Reshaping an antibody Fv against cyclic pyranopterin monophosphate synthase

A lysine on a beta strand stood out at this site on bacterial cyclic pyranopterin monophosphate synthase, because the starting antibody met it with backbone hydrogen bonds, hydrophobic packing and a salt bridge all at once. All structures and binding changes here were computed from modelled interfaces, and none was measured.

Target: MNKNNKLEDSLNKIFTTSDYKMVDVSSKEVTHRKALATGEIILGSQIIEMVKTKKMPKGDPLSIAEISGINGAKKTSELIPLCHPLPLNHISVHTEINETNYSIIVYCLVSANSKTGVEMEALSGVNSALLTIYDLSKIVEPNLKITNTKLLVKSGGKKGLWINPDGIPDKIKNTLDL

Starting Fv: VH: QVQLVQSGAEVKKPGSSVKVSCKASGGSILPSPISWVRQAPGQGLEWMGWILLFFDKTNYAQKFQGRVIITADESSNTAYMELNSLKSEDTAVYYCAKSPPLFLGSSRDNLGGAIDIWGQGTMVTVSS VL: DIVLTQTPLSLPVSLGDQASISCRSSQSLLDSDGNTYLHWYLQKPGQSPKLLIYKVSNRYSGVPDRFSGSGSGTDFTLKISRVEAEDLGVYFCSQTKNYTIATFGAGTKLELK

In silico complex, binder last:
């Protein structure tokens, strides 16, 4: 085998043994894309009362988590290796207290004009916010649980609007005639 | 804090149309319902319809179906209400109004769909 | 269609009086989620409406605790424990049970005797 054939065979092995790639989107159109994701951290009644009364040792975890979620959405392709880096039009992160479960629920909404969807950006925003709440809360109680992380809605691209059948409250589905 | 600023007062002739703008600052209109509510002089509040831009959904009160068009633009963060075929009884103050995002699961945080932010109102006078 | 009926339509008061405003719904505003979707707004002269009370009894941020709401099902009451000059204006009840159509009561004008 001459040197040129040996090099070519080696390169072919590299390409044939790696199934992972960032998908080529050069032929896709730029469209307006939106995504909404959610997740939850179960904190227990002590931490929830401290959040409500502003007595958390490291400050208000809700405000810091919202900022961290925005930053996390921006950093998605740095964390998720096969995601395309995307310029985002809008990121908002919302937190709410669930007094029934003694938890904080996080929502992250993202929009972009892009060739790929923004669902991973919305999910990364949620997870970054939840980890921030975990970090600020663990000094009070280390036994915390992040759960229920999921995509709720995406829109744009060829398939249009998608709604998670398990995620959107019935009242909102009825309001939207879904 | 979110604020809604509406376009200025208008004087219109019967049969014409009006388009009122509502620009939000301090937060995006994308996730939130934007309603239009009018008030004729000396009268109560009358809901005209709403838009939820994130879902590309609109809904209109039956009284205004076919005459009202509610739109919004994410990039300018502005909602619009257009009322066509104006009559003298359309003389009113027109408000845009914002509720918290519907996807917030706790009714405390979404206020049960109540309106927490109102624009300043736009007087539309229809006279010949 | 849900109709809201307010009484009285006009309520003359002196400053310092207790005031009580009633709102009756043609249908129950209790939803299957356990929440009741009745709200109260105040419109002062020359101003936009402002939210006072959401979901029967919850005071919105910045609303003084002299305002309280109560009721269930179809019958609701807004109370002002001691009327102040800044409380004068028109009070509206409103419902959002089905989000797609909001309705308002006709209003109750709180005014000086």
């Amino acid at each position: 085998m001459n040197k040129n054939n040996k090099l070519e065979d080696s390169l072919n092995k590299i390409f044939t043994t790696s199934d992972y790639k960032m998908v080529d989107v050069s032929s896709k159109e730029v469209t307006h894309r939106k995504a909404l994701a959610t997740g939850e951290i179960i904190l227990g009644s002590q931490i929830i009362e401290m959040v409500k009364t502003k007595k958390m040792p490291k400050g208000d975890p809700l405000s810091i988590a919202e900022i961290s979620g925005i930053n996390g959405a921006k950093k998605t392709s740095e964390l998720i290796p096969l995601c395309h880096p995307l310029p985002l039009n809008h990121i908002s992160v919302h937190t709410e207290i669930n007094e029934t479960n003694y938890s904080i629920i996080v929502y992250c909404l993202v929009s972009a004009n892009s060739k790929t969807g923004v669902e991973m950006e919305a999910l990364s925003g949620v997870n970054s916010a939840l980890l921030t709440i975990y970090d600020l809360s663990k000094i009070v109680e280390p036994n915390l649980k992040i759960t229920n992380t999921k995509l709720l809605v995406k829109s744009g691209g060829k398939k249009g609007l998608w709604i998670n059948p398990d995620g959107i409250p019935d009242k909102i589905k009825n309001t939207l005639d879904l | 804090q979110v604020q809604l600023v509406q376009s200025g007062a208008e004087v219109k002739k019967p049969g014409s149309s009006v388009k009122v703008s509502c620009k939000a600052s301090g937060g995006s209109i994308l996730p939130s319902p934007i309603s239009w509510v009018r008030q004729a002089p000396g009268q109560g509040l009358e809901w005209m319809g709403w838009i939820l831009l994130f879902f590309d959904k609109t809904n209109y009160a039956q009284k205004f179906q076919g005459r009202v068009i509610i739109t919004a633009d994410e990039s300018s963060n502005t909602a619009y209400m257009e009322l066509n075929s104006l009559k003298s009884e359309d003389t009113a103050v027109y408000y845009c109004a914002k509720s918290p995002p519907l996807f917030l699961g706790s009714s405390r945080d979404n206020l049960g769909g109540a309106i927490d932010i109102w624009g300043q109102g736009t007087m539309v006078t229809v006279s010949s | 269609d849900i109709v809201l009926t307010q009484t009285p339509l006009s309520l003359p008061v002196s400053l310092g009086d207790q005031a009580s405003i009633s709102c009756r719904s043609s249908q129950s505003l209790l939803d299957s989620d356990g929440n009741t979707y009745l709200h109260w707004y105040l419109q002062k002269p020359g101003q936009s409406p402002k939210l006072l009370i959401y979901k029967v009894s919850n005071r919105y941020s910045g609303v003084p605790d002299r305002f309280s709401g109560s009721g269930s099902g179809t019958d609701f009451t807004l109370k002002i424990s001691r009327v102040e000059a800044e409380d004068l204006g028109v009070y509206f009840c409103s419902q959002t049970k089905n989000y797609t159509i909001a309705t308002f009561g006709a209003g109750t004008k709180l005014e000086l005797k």

Numbering is sequential along each chain. HC and LC mark the antibody's heavy and light chains, and unprefixed residues belong to the target.

That lysine, K34, was held by HC L30 and by HC L53, HC F54 and HC D56 of CDR-H2. CDR-H3 lay across the sheet at H94, E96 and Y107, while the LC met the helix carrying K171 and T175.

Round 1. LC Y99W, in CDR-L3, was predicted to weaken binding. The tyrosine had rested on K171 and T175, whereas the tryptophan lay on I172 and T175. HC W50 also lost T175, and new HC contacts with L176, L178 and E96 did not compensate. The larger ring may have shifted how the Fv sat on the helix, and the starting design was kept.

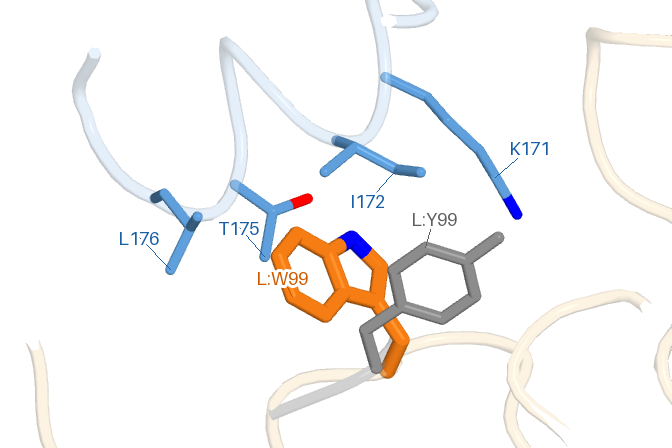
LC Y99W near K171, I172, T175 and L176, with the old binder laid onto the new pose, the old side chain gray, the new one orange and target residues blue. The close-ups each come from a single predicted structure, whose polar contacts are dashed; some don't hold up in repeat predictions, and the text doesn't count them.

Round 2. HC G105K, in CDR-H3, came out ahead in the prediction and became the current lead. The glycine backbone had hydrogen-bonded to E96 and Y107. Lysine kept only the E96 bond and formed no salt bridge, while LC Y99 picked up I172. These contacts hardly explained the gain, although replacing a flexible glycine may have steadied the loop.

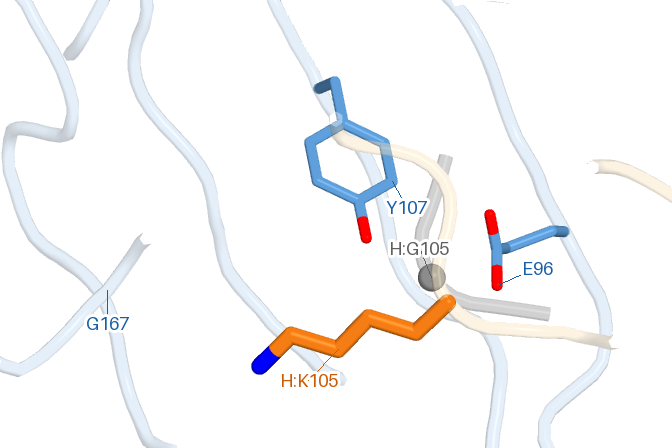
HC G105K with target residues E96, Y107 and G167.

Round 3. HC R108K was expected to enhance affinity and was carried forward. Neither side chain at this CDR-H3 position made steady contact with the target, and both are positively charged, so the contacts left the improvement unexplained.

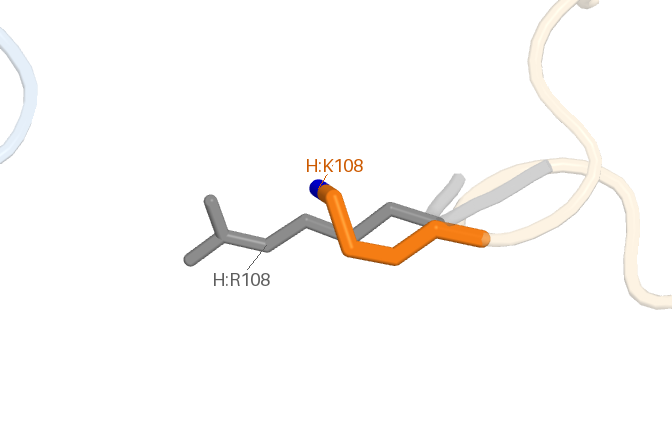
HC R108K, with no target residue near enough to be drawn.

Round 4. LC Y99W, now made on the updated lead, left predicted binding about the same. This time the tryptophan kept K171 and T175 while adding I172, and LC N98 gained a backbone hydrogen bond to T175. Keeping K171 may have avoided the earlier penalty, but the extra contacts bought nothing, so tyrosine stayed.

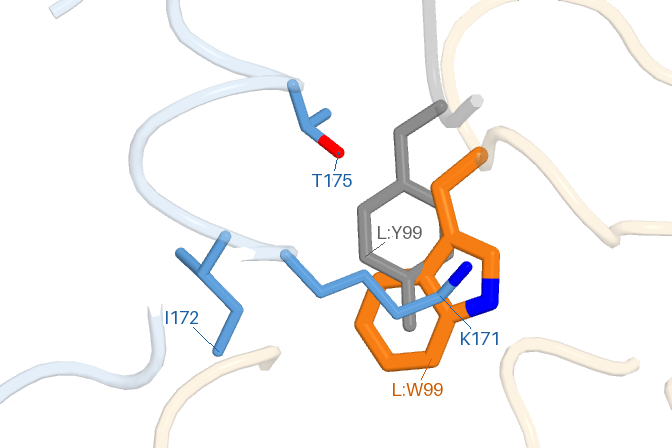
LC Y99W with target residues K171, I172 and T175.

Round 5. HC D109Y was expected to reduce affinity and was dropped. The CDR-H3 aspartate had sat close to E96, an apparently unfavorable pairing of negative charges. Tyrosine removed it and settled on H94, which HC L104 also reached and HC F103 lost. Displacing that phenylalanine may have cost more than relieving the repulsion and tightening HC S106 against E96 returned.

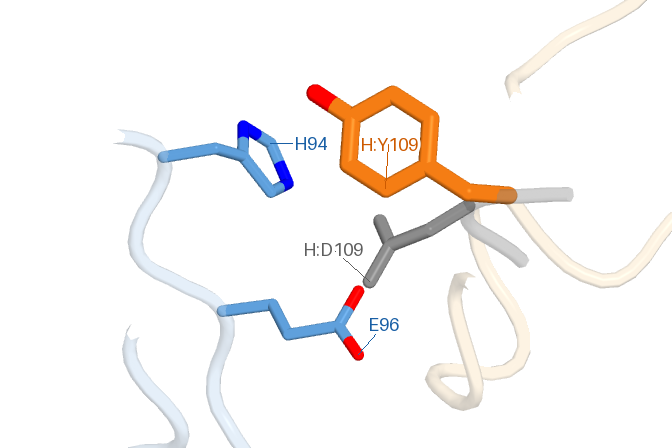
HC D109Y with target residues H94 and E96.

Round 6. LC N98Y came out level in the prediction and was not kept. The CDR-L3 asparagine had only grazed K171, and tyrosine merely brushed K171 and T175. The position was probably too peripheral for a ring to bury useful surface.

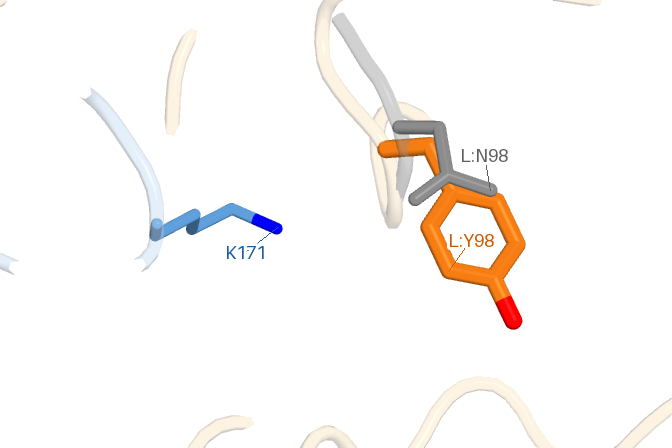
LC N98Y with target residue K171.

Round 7. HC S106Q was predicted to strengthen binding and joined the current lead. Serine had offered a backbone hydrogen bond to E96. Glutamine preserved it and also lay along E96, I97 and N98, while HC K108 gained a hydrogen bond to the I97 backbone. A longer, uncharged polar side chain plausibly suited this exposed stretch of strand, covering more of it while remaining comfortable in water.

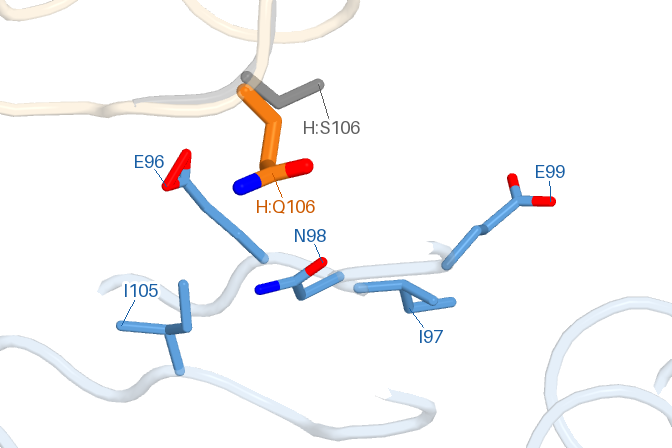
HC S106Q with target residues E96, I97, N98, E99 and I105.

Round 8. HC L104K came out far behind in the prediction and was discarded. The CDR-H3 leucine had nestled against E96 and Y107, but the lysine variant could not be placed reliably on the target. Despite the nearby glutamate, this spot probably needed a compact, nonpolar side chain against the tyrosine ring.

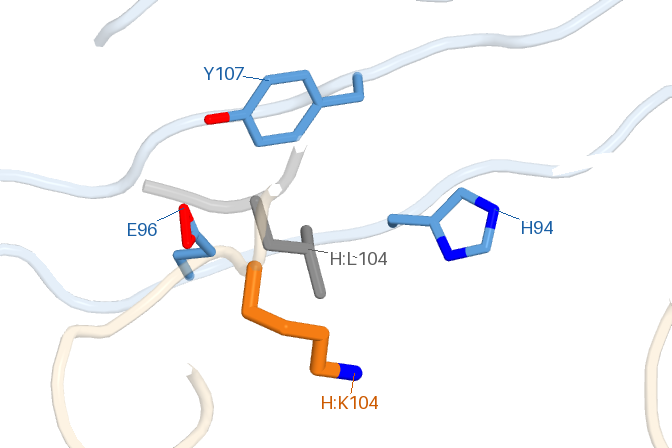
HC L104K laid onto the earlier design's pose, with target residues H94, E96 and Y107.

Round 9. HC K57I, in CDR-H2, was predicted to weaken binding greatly, so lysine stayed. It had leaned on L176 and formed a salt bridge with D177, and isoleucine kept only the L176 contact. HC F55 gained L161, but the bond from HC K108 to I97 and the salt bridge from LC D31 to K171 both disappeared. Losing the charge seemed to unsettle the wider interface.

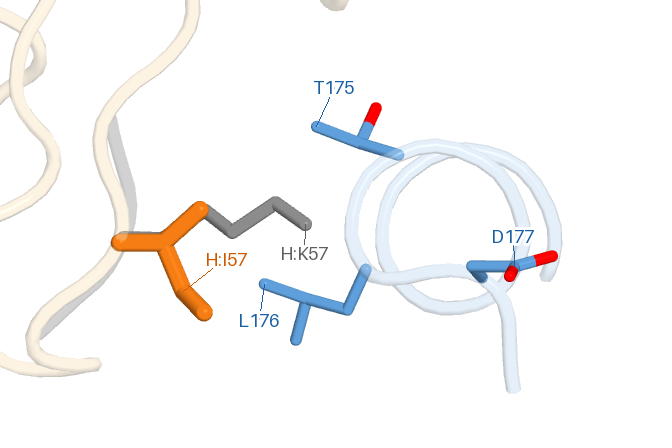
HC K57I with target residues T175, L176 and D177.

Round 10. HC P101S was expected to reduce affinity sharply and was set aside. The proline had scarcely reached H94, and serine made no steady contact. Elsewhere, HC L30 lost H90, HC W50 moved from T175 to L176, and HC F55 exchanged V153 for L178. Such scattered changes suggested that proline's rigid backbone had shaped CDR-H3 and, through it, the overall fit.

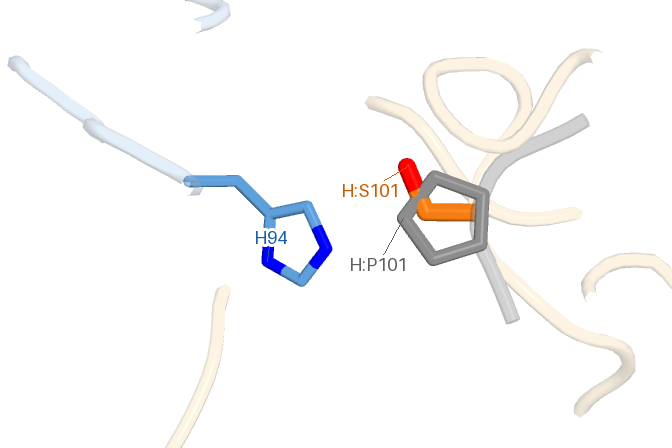
HC P101S with target residue H94.

Round 11. HC F54Y fell far behind in the prediction and was not adopted. The phenylalanine had made a backbone hydrogen bond to K34 and fitted among K34, A35, L36, L109 and V153. With tyrosine, no dependable binding pose emerged. This largely hydrophobic patch probably had neither room nor a partner for the added hydroxyl.

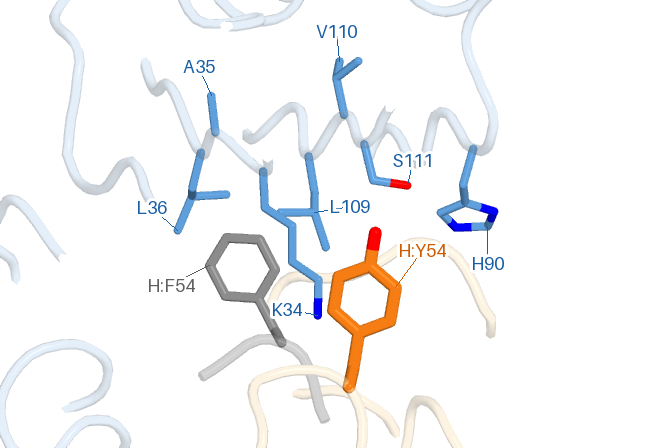
HC F54Y with target residues K34, A35, L36, H90, L109, V110 and S111.

Round 12. HC K57Q was predicted to weaken binding severely, and the lead was unchanged. In place of lysine's contacts with L176 and D177, the model found no trustworthy arrangement of the complex. Since both a hydrophobic and a neutral polar replacement had fared badly, the positive charge was the likeliest missing ingredient.

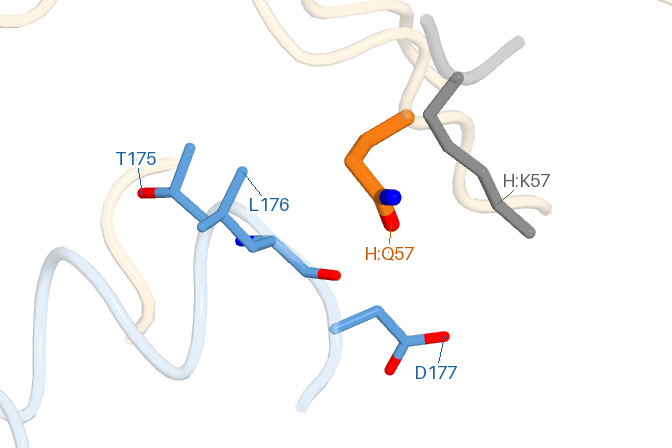
HC K57Q with target residues T175, L176 and D177.

Round 13. LC Y99Q made little difference to expected affinity and was not retained. Tyrosine had by now been touching K171, I172 and T175, and glutamine gave up only I172. An aromatic ring therefore seemed dispensable. Notably, the only variant here that had come out behind was the one that let go of K171.

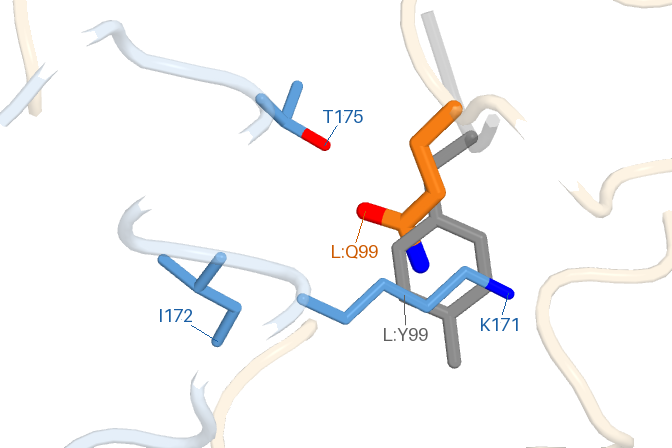
LC Y99Q with target residues K171, I172 and T175.

Round 14. HC L102F, in CDR-H3, was expected to enhance affinity and became the current lead. Leucine had touched I172, whereas phenylalanine spanned L36 on the sheet and I168 in a loop. The larger ring plausibly filled this hydrophobic space better. Several neighbors adjusted too: HC P31 gained L109, HC F55 gained L161 and HC W50 moved from T175 to L176, while HC L30 lost H90 and HC F54 lost A35.

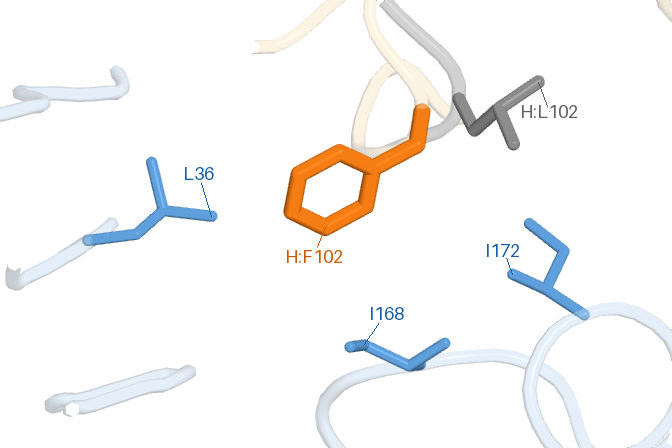
HC L102F with target residues L36, I168 and I172.

Round 15. HC K105A left predicted binding essentially unchanged, and lysine was retained. Alanine made the same backbone hydrogen bond to E96, and LC Y99 regained K171. Lysine's length and charge thus appeared unnecessary here, consistent with the earlier gain having come from replacing glycine.

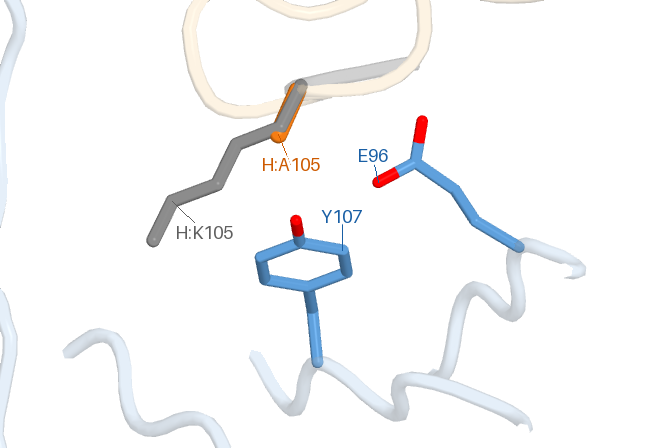
HC K105A with target residues E96 and Y107.

Round 16. HC K105N came out about even in the prediction and was not kept. The backbone bond to E96 survived again, and LC Y99 touched K171, although HC K108 lost its bond to I97. Three quite different side chains had performed alike, suggesting that this position worked through its main chain.

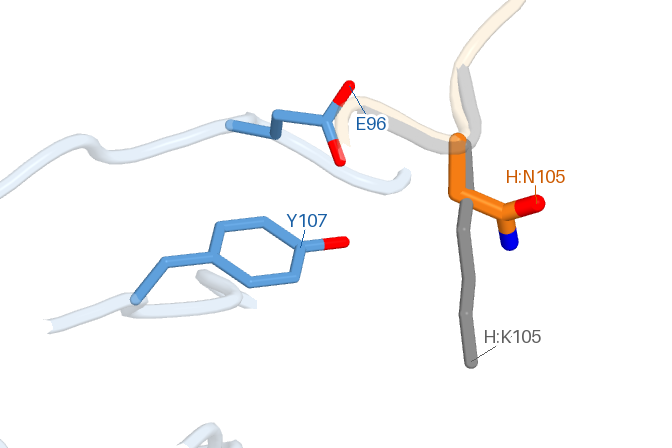
HC K105N with target residues E96 and Y107.

The best design overall was the lead from round 14, carrying HC L102F, HC G105K, HC S106Q and HC R108K, all in CDR-H3. Its interface was modelled with confidence, and it was predicted to bind far more strongly than the start.

Final Fv: VH: QVQLVQSGAEVKKPGSSVKVSCKASGGSILPSPISWVRQAPGQGLEWMGWILLFFDKTNYAQKFQGRVIITADESSNTAYMELNSLKSEDTAVYYCAKSPPFFLKQSKDNLGGAIDIWGQGTMVTVSS VL: DIVLTQTPLSLPVSLGDQASISCRSSQSLLDSDGNTYLHWYLQKPGQSPKLLIYKVSNRYSGVPDRFSGSGSGTDFTLKISRVEAEDLGVYFCSQTKNYTIATFGAGTKLELK

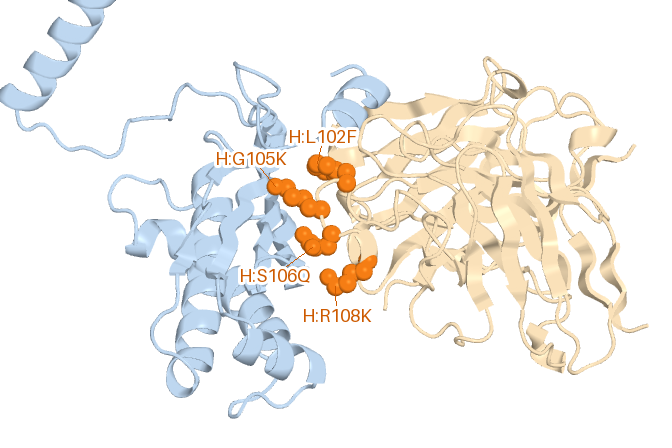
The whole final complex, with the target pale blue, the binder pale orange and side chains that differ from the start as orange spheres.

What the predictions favored against this target was close hydrophobic packing on the sheet: phenylalanine at HC 54 against K34, L109 and V153, phenylalanine at HC 102 between L36 and I168, and leucine at HC 104 on Y107. HC F103 on H94 and Y107, and the salt bridges from HC D56 to K34 and LC D31 to K171, were also present in the final model, though never substituted.

Around that core, the predictions favored lysine at HC 57 near L176 and D177, although in the final model it bonded to the L176 backbone instead of forming the salt bridge. CDR-H3 did best with proline at HC 101, a residue other than glycine at HC 105, glutamine at HC 106 along the E96 strand and lysine at HC 108. Extra bulk at LC 98 or LC 99 offered no benefit. The changes to avoid were a hydroxyl on HC F54, a positive charge at HC 104, a neutral residue at HC 57, loss of the HC 101 proline and a bulky ring at HC 109.